# Shaping a minibinder against Photorhabdus Death-on-curing protein

A phenylalanine lay at the heart of the binding site on the target, the Death-on-curing protein from Photorhabdus. Its ring belonged to a mostly helical surface, where nonpolar side chains mingled with lysines, arginines and glutamates. All structures and binding effects described here were computed rather than measured, and they may be mistaken.

Target sequence: MIFHVSLDEICYIREELVDRYGGLHGVVDTGRVDAVLYRIQALCEYEALTDLFEIASYYLVAIARGHVFADGNKRTALTAALFFLKKNGVIVQRAPELVELTVLAATGDDVRANIAKCFFQNRINNRRL

Starting binder, 63 residues: SRRRPRTGAEAAEDADELEPLRRLLVRIYRRLFEDHGMEVDERELDAFARATAELIVDGKDEL

Computed backbone of the complex, before any changes:
């Protein structure tokens, strides 16, 4: 069973990170976040996507690129993707390349597959949660 | 591609930011794991929060 990240969880992550870094509190467009979540879950259901690293890369790219928040999209995307992996028993070690890839994803570059590979290459399987 | 080594001044600045961010992420993740019904092992939570914090600090001017 794959444990997904909810709308409330993403918004909570974003608000806490914005408070810490002093970013702009902007309009939270929950419709855009819902659309991101729907698309990812549809890939799992209709495209038989079960690879955790692929799924996590979809979370990261969609949130970072989607302009769903006024500020903090990249940090929120990275944190949400890592939280998704942790919910599913995987920790990703520090990988400076992931920072570069997150920035590229936010600019619209086609790096999702590279992000999935980076997650996989730097994984540590964790005990249940 | 590997990022350039950070300078001594940058490393000191990173250390100043890491601990507060790690503590924030511990609070964030504890709340999220408890709401999800997951058992919270404090050592694992701390390690996970630190791993996330290190990534954010690595990219602090870009993320």
């Amino acid at each position: 069973m794959i444990f997904h990240v909810s709308l409330d969880e993403i918004c909570y992550i974003r608000e806490e990170l914005v408070d810490r870094y002093g970013g702009l509190h902007g309009v939270v467009d929950t419709g855009r976040v819902d659309a991101v979540l729907y698309r990812i879950q549809a890939l799992c259901e209709y495209e038989a996507l079960t690879d955790l690293f692929e799924i996590a890369s979809y979370y990261l790219v969609a949130i970072a690129r989607g302009h769903v928040f006024a500020d903090g999209n990249k940090r929120t995307a990275l944190t949400a993707a890592l939280f998704f992996l942790k919910k599913n028993g995987v920790i990703v070690q520090r990988a400076p390349e992931l920072v570069e890839l997150t920035v590229l994803a936010a600019t619209g570059d086609d790096v999702r597959a590279n992000i999935a590979k980076c997650f996989f290459q730097n994984r540590i399987n964790n005990r249940r949660l | 591609s590997r990022r350039r080594p950070r300078t001594g001044a940058e490393a000191a600045e990173d250390a100043d930011e890491l601990e507060p961010l790690r503590r924030l992420l511990v609070r964030i993740y504890r709340r999220l794991f408890e709401d999800h019904g997951m058992e919270v092992d404090e050592r694992e939570l701390d390690a996970f929060a630190r791993a996330t914090a290190e990534l954010i600090v690595d990219g602090k001017d870009e993320l």

The binder surrounded that phenylalanine, target F83, with Y29, L32 and F33 from its second helix and F48 from its third. Its C-terminal tail lay against target R75, V99 and T102. Each candidate carried one or more substitutions in the running best, which at first was this starting design.

## The second helix and the flanking loops

If E to Y at position 17, F to Q at position 33 and L to Y at position 63 were introduced together, the predicted verdict was a large impairment of binding. Binder Y17 reached target Y21, and Y63 lay against target K74, R75, V99 and T102, but the tail's backbone hydrogen bond to R75 was gone. Binder F33 had rested on target F83 and K86, whereas Q33 offered only a hydrogen bond to K86. Removing a ring from the nonpolar center was plausibly costly, although no single substitution could be blamed.

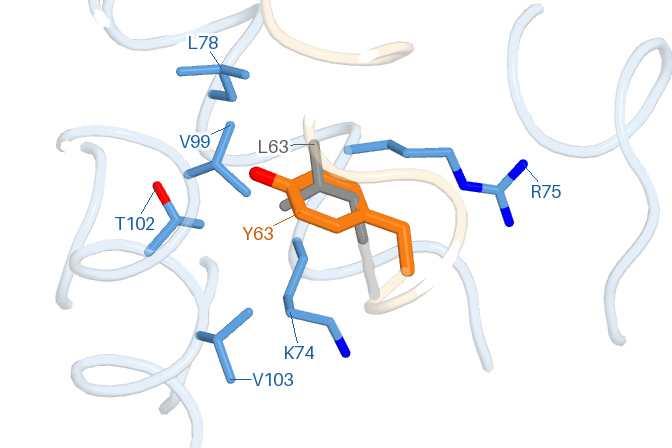
L to Y at binder position 63, near target K74, R75, V99 and T102, with the old side chain gray, the new one orange and the target's residues blue. Here and below, any dashes link polar atoms that lie close in one sampled model; a bond that most other predictions lack is treated as absent in the text.

The candidate with L to Y at position 24 and L to I at position 25 was predicted to associate far less readily than the running best. Binder Y24 kept the leucine's contact with target R20 and added a hydrogen bond to E16. Binder L25 had grazed target L17 and T79, while I25 had no lasting partner. The new hydrogen bond may have been outweighed by a bulkier ring or by a beta-branched residue, which suits a helix less well than leucine.

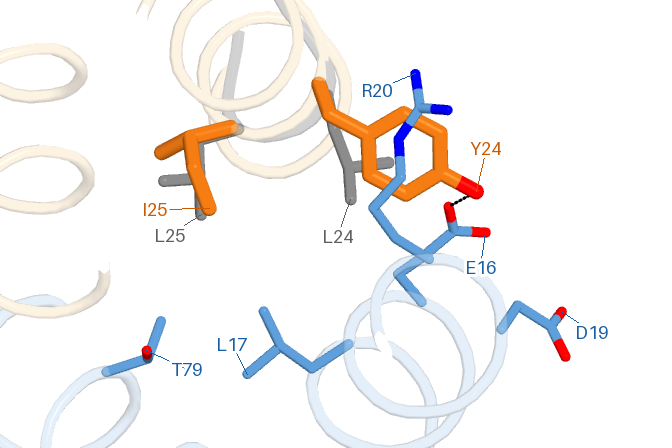
L to Y at binder position 24 and L to I at position 25, with target E16, L17, R20 and T79.

## Nonpolar side chains along both contact helices

The substitution of L to I at position 55 left predicted affinity about the same. In the third helix, L55 had lain against target R94 and A95, and I55 met L78, L82, R94 and L98. A nonpolar side chain of equal size apparently served as well, but its new leucine partners brought no advantage, and L55 stayed.

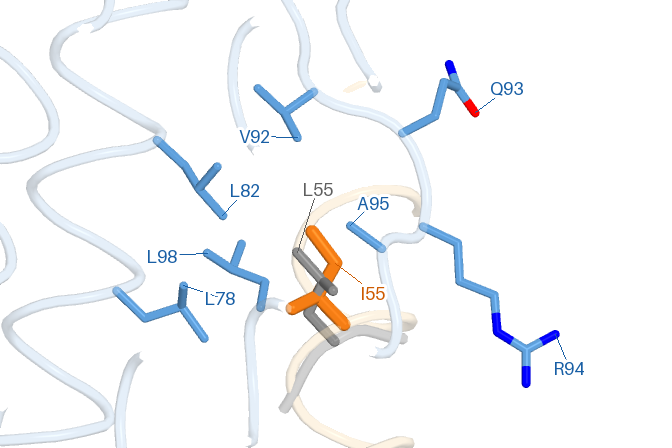
L to I at binder position 55, among target L78, L82, R94, A95 and L98.

S to N at position 1, E to F at position 44 and L to E at position 55 seemed, by computation, to hurt binding badly. Previously, binder S1 had brushed target E100, E44 had formed a salt bridge with target R127, and L55 had covered target R94 and A95. The candidate could not be placed reliably on the target, so its contacts were unknown. Losing the salt bridge and bringing a charge near the target's leucines were both possible causes.

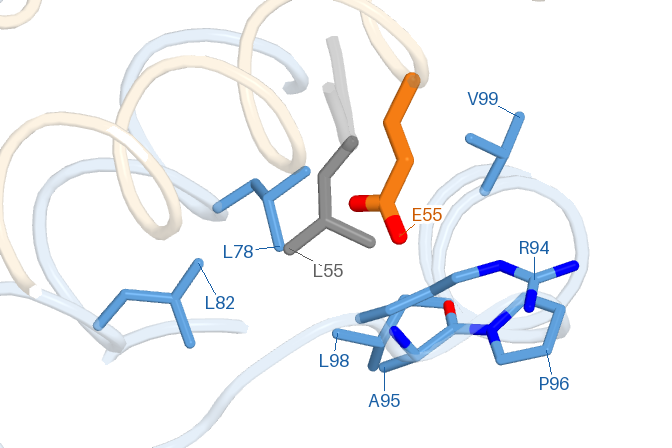
L to E at binder position 55, with target L78, L82, R94, A95 and L98.

It was R to V at position 3 with I to F at position 28 that came next, and the result was a far looser predicted binder than the running best. Binder R3, in the N-terminal loop, had touched target P96 and E100, while I28, in the second helix, had sat against target Y12 and E16. No trustworthy bound arrangement emerged. A phenyl ring may have been too large for that spot, though the loss of the arginine could also have mattered.

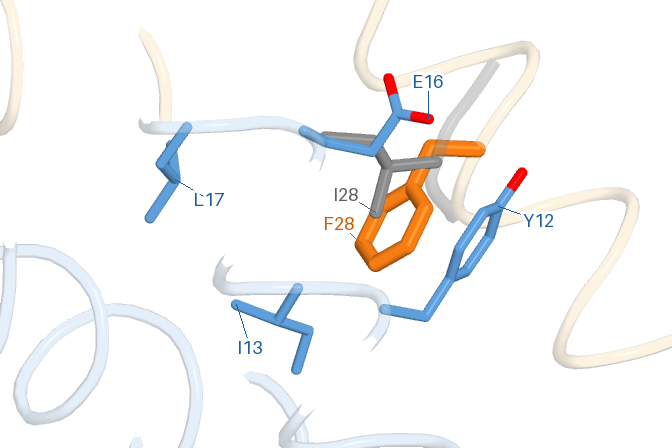
I to F at binder position 28, beside target Y12, I13, E16 and L17.

Against the target, L to S at position 55 and L to E at position 63 made for a much worse binder in the prediction. The small S55 only skimmed target R94, A95 and V99. At the binder's tip, E63 kept neither the leucine's packing against target V99 and T102 nor its backbone hydrogen bond to R75. Both substitutions replaced nonpolar surface with polar groups, which probably weakened the hold on this end of the site.

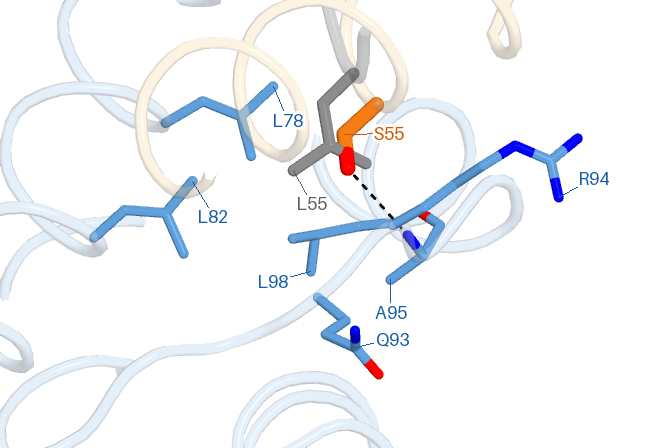
L to S at binder position 55, with target L78, L82, R94, A95 and L98.

When L to F at position 24 and E to D at position 54 were introduced, the computed verdict was impaired binding. Binder F24 added target E16 to the existing contact with R20, and D54 in the third helix still lay against target R94. Farther away, binder H36 left target F3. These contacts did not clearly explain the decline.

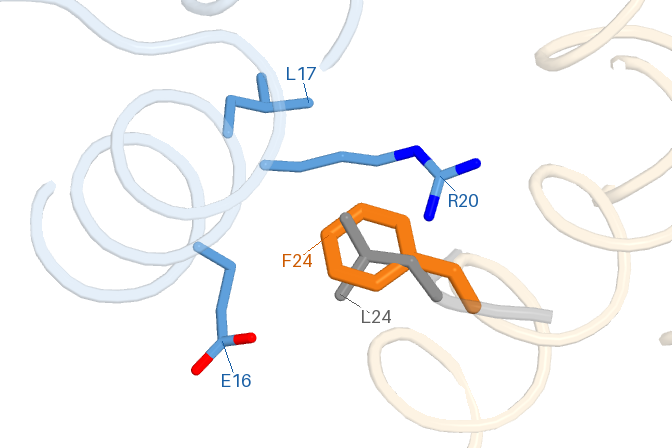
L to F at binder position 24, beside target E16, L17 and R20.

The candidate carrying I to V at position 28 and E to D at position 62 was expected to associate about as readily as the running best. Binder V28 held the isoleucine's partners, target Y12 and E16, and D62 in the tail stayed at the fringe of target K74 and V103. Each side chain lost one carbon but kept its character, which probably explained the tolerance. Neither substitution was carried forward.

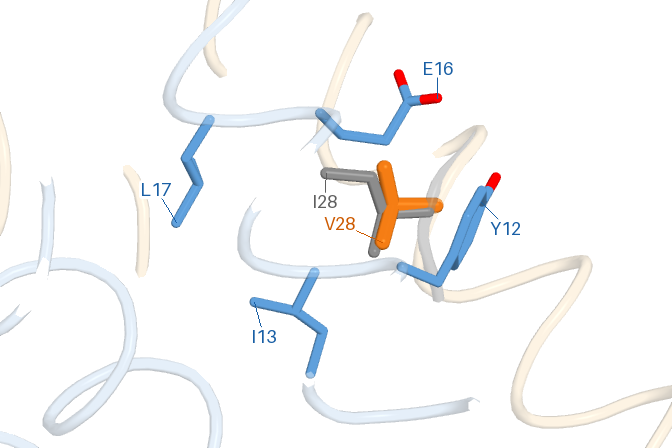
I to V at binder position 28, beside target Y12, I13, E16 and L17.

The substitutions L to I at position 55 and D to E at position 58 spared predicted affinity without raising it. This time I55 traded target R94 and A95 for L98. Binder D58 had formed a salt bridge with target R94, but E58 found no stable partner, and binder E54 also left R94. That arginine therefore appeared to be a dispensable contact. The running best was unchanged.

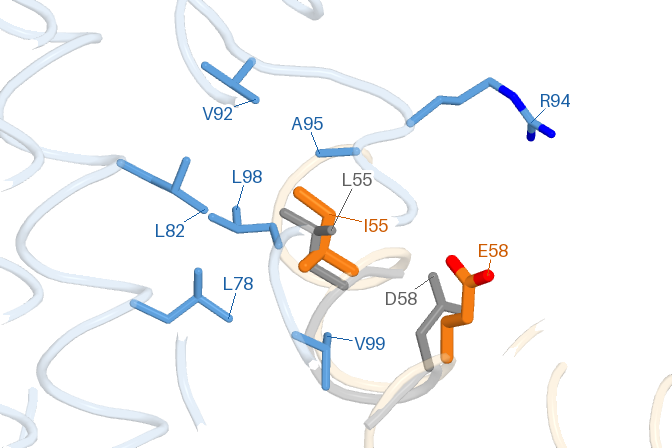
L to I at binder position 55 and D to E at position 58, with target R94, A95, L98 and V99.

In the model, L to K at position 24 and I to R at position 56 seemed to damage binding severely. Binder L24 had leaned on target R20, and I56 on the adjacent Y21. The new side chains could not be assigned contacts, because the complex was too uncertain. Both put positive charge where nonpolar groups had been, near a target arginine, so repulsion and the cost of burying charge were reasonable explanations.

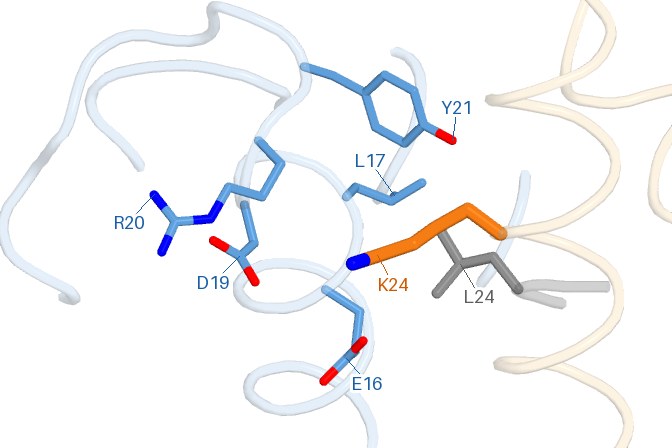
L to K at binder position 24, near target E16, R20 and Y21.

It was Y to W at position 29 with L to S at position 63 that was evaluated next, and the candidate was predicted to bind far more loosely. Binder Y29 had fitted against target T79 and F83, and L63 had covered target V99 and T102. Again there was no dependable bound structure. Tryptophan may have crowded the center, serine may have released the tail, or both.

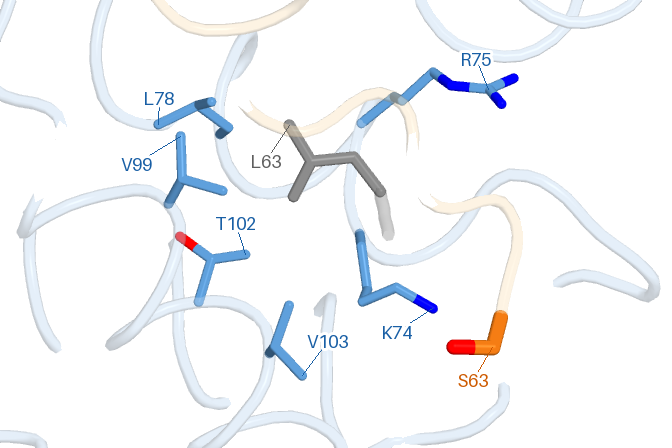
L to S at binder position 63, laid onto the earlier design's pose, with target R75, V99 and T102.

## The turn between the helices and its surroundings

Against the target, H to A at position 36 made for a better predicted binder. At the end of the second helix, H36 had lain against target F3 and K87, whereas A36 merely grazed E9. Binder F33 now reached target K87, and R3 gained a salt bridge with target E100. The gain belonged to this lone substitution, perhaps because alanine favors helices and left room for F33 to settle. The candidate became the running best.

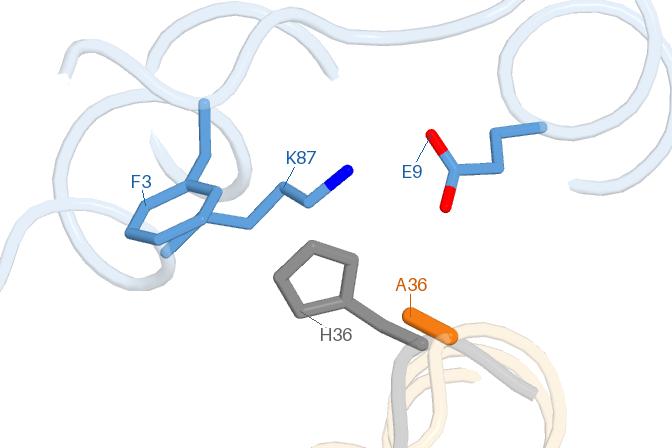
H to A at binder position 36, with target F3, E9 and K87.

If D to I at position 16 and F to L at position 48 were added, the predicted verdict was improvement. In the loop before the second helix, D16 had lacked a steady partner, but I16 rested on target Y21. Binder L48 kept target L82 and K86 while giving up the phenylalanine's contacts with F83 and I91. Nearby, binder A51 met target Q93 and T52 met target T79, although I56 left target Y21. Nonpolar cover for the tyrosine or a better-seated third helix could have accounted for the gain. Both substitutions joined A36 in the running best.

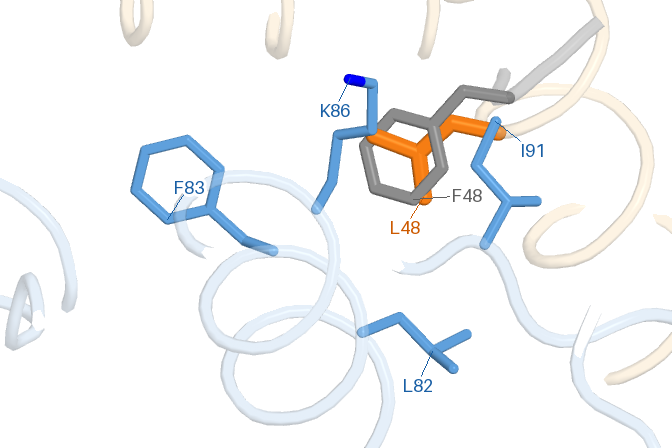
F to L at binder position 48, among target L82, F83, K86 and I91.

The candidate with L to M at position 32, E to Q at position 44 and D to A at position 58 was predicted to associate more readily than the running best. The flexible M32 kept the leucine's partners, target E9, Y12, I13 and F83. Binder E44 had by now formed a salt bridge with target K86, which Q44 replaced with a hydrogen bond. Binder A58 gave up the salt bridge to target R94 and only brushed V99, while K60 gained a backbone hydrogen bond to target R75. A closer fit may have outweighed the lost charge pairs, but the contributions could not be separated. All three substitutions were carried forward.

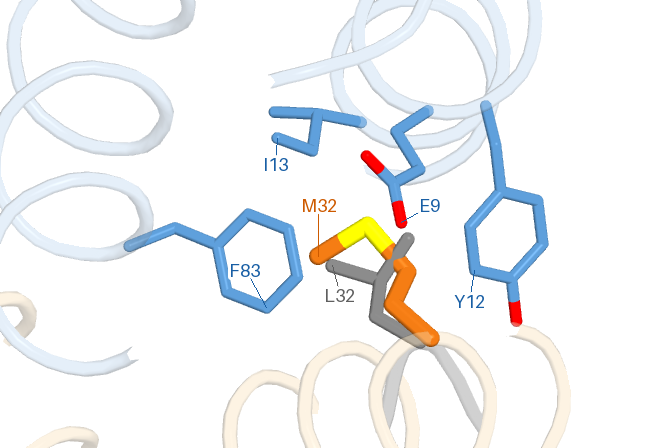
L to M at binder position 32, among target E9, Y12, I13 and F83.

## The rim of the site and the face of the second helix

The substitutions L to H at position 21 and A to R at position 51 greatly compromised predicted affinity. Like the leucine, H21 in the second helix touched target Y21 and hydrogen-bonded to it, and R51 kept the alanine's contact with target Q93. Binder I16, however, lost the tyrosine as I56 regained it. A polar histidine may have disturbed the nonpolar cluster around that ring, or arginine may have been too bulky for its place.

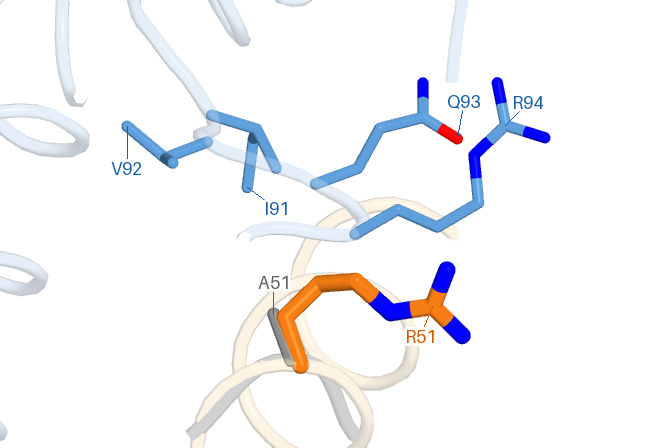
A to R at binder position 51, beside target I91, V92, Q93 and R94.

A to V at position 12 and A to E at position 47 seemed neutral for modelled binding. In the first helix, A12 had just reached target Y21 and G22, and V12 made no persistent contact. In the third, E47 lay against target I91, where alanine had met L129. Both positions appeared peripheral enough to accept these changes, and neither substitution was kept.

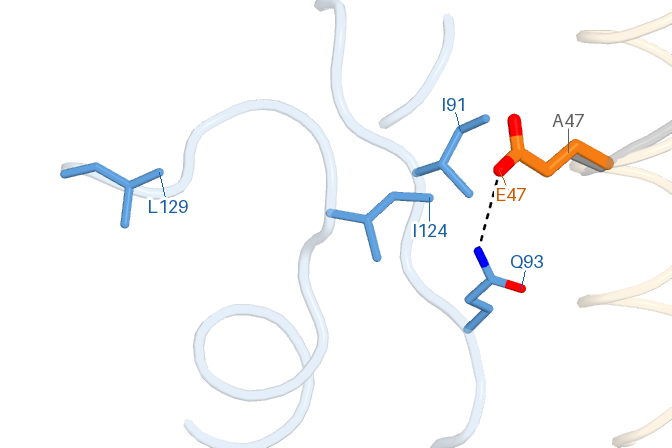
A to E at binder position 47, with target I91, Q93, I124 and L129.

It was L to R at position 25 with I to Y at position 28 that followed, giving a far looser predicted binder than the running best. Binder L25 had lightly touched target L17 and T79, and I28 had sat against target Y12 and E16. No convincing complex was obtained. Arginine may have brought charge into a sheltered spot, and tyrosine may have crowded position 28, as suspected for phenylalanine.

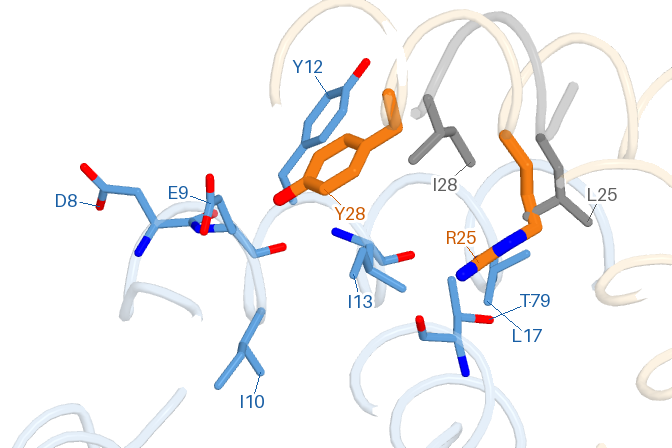
I to Y at binder position 28 and L to R at position 25, laid onto the earlier design's pose, with target Y12, I13, L17 and T79.

## The whole interface

The best design overall differed from the start by I16, M32, A36, Q44, L48 and A58. It was predicted to bind far better, and its interface was modelled with confidence.

Final binder sequence: SRRRPRTGAEAAEDAIELEPLRRLLVRIYRRMFEDAGMEVDERQLDALARATAELIVAGKDEL

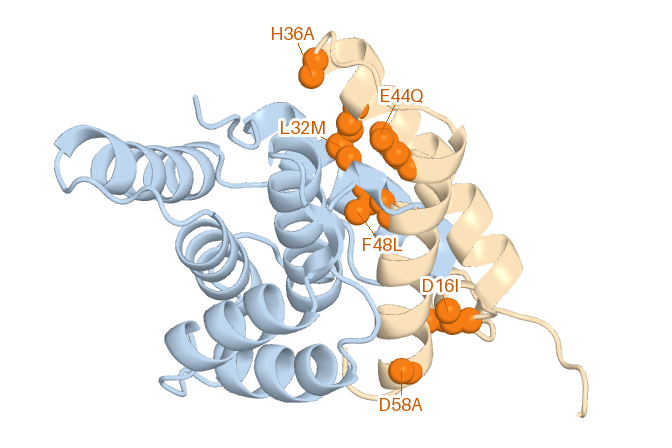
The final complex, with the target pale blue, the binder pale orange and the side chains that differ from the start as orange spheres.

The predictions favored a binder that covered target F83 with aromatic Y29 and F33 and flexible, nonpolar M32, and that set L48 and T52 against target L82. They favored aliphatic side chains at binder positions 16, 21 and 24, around target R20 and Y21, and leucine at position 63 against target V99 and T102, with the tail's backbone hydrogen-bonded to R75. Binder position 28 accepted isoleucine or valine, and position 55 leucine or isoleucine. Alanine was preferred to histidine at position 36, neutral Q44 sufficed beside target K86, and a salt bridge to target R94 appeared unnecessary.

The predictions disfavored candidates with aromatic rings at binder positions 24, 28 or 63, tryptophan at 29, arginine at 51, or polar or charged replacements at 21, 24, 25, 33, 55, 56 or 63. These substitutions were tried in combination, so each individual warning remained an inference. Taken together, the results favored nonpolar side chains sized to fit their places over added bulk or charge.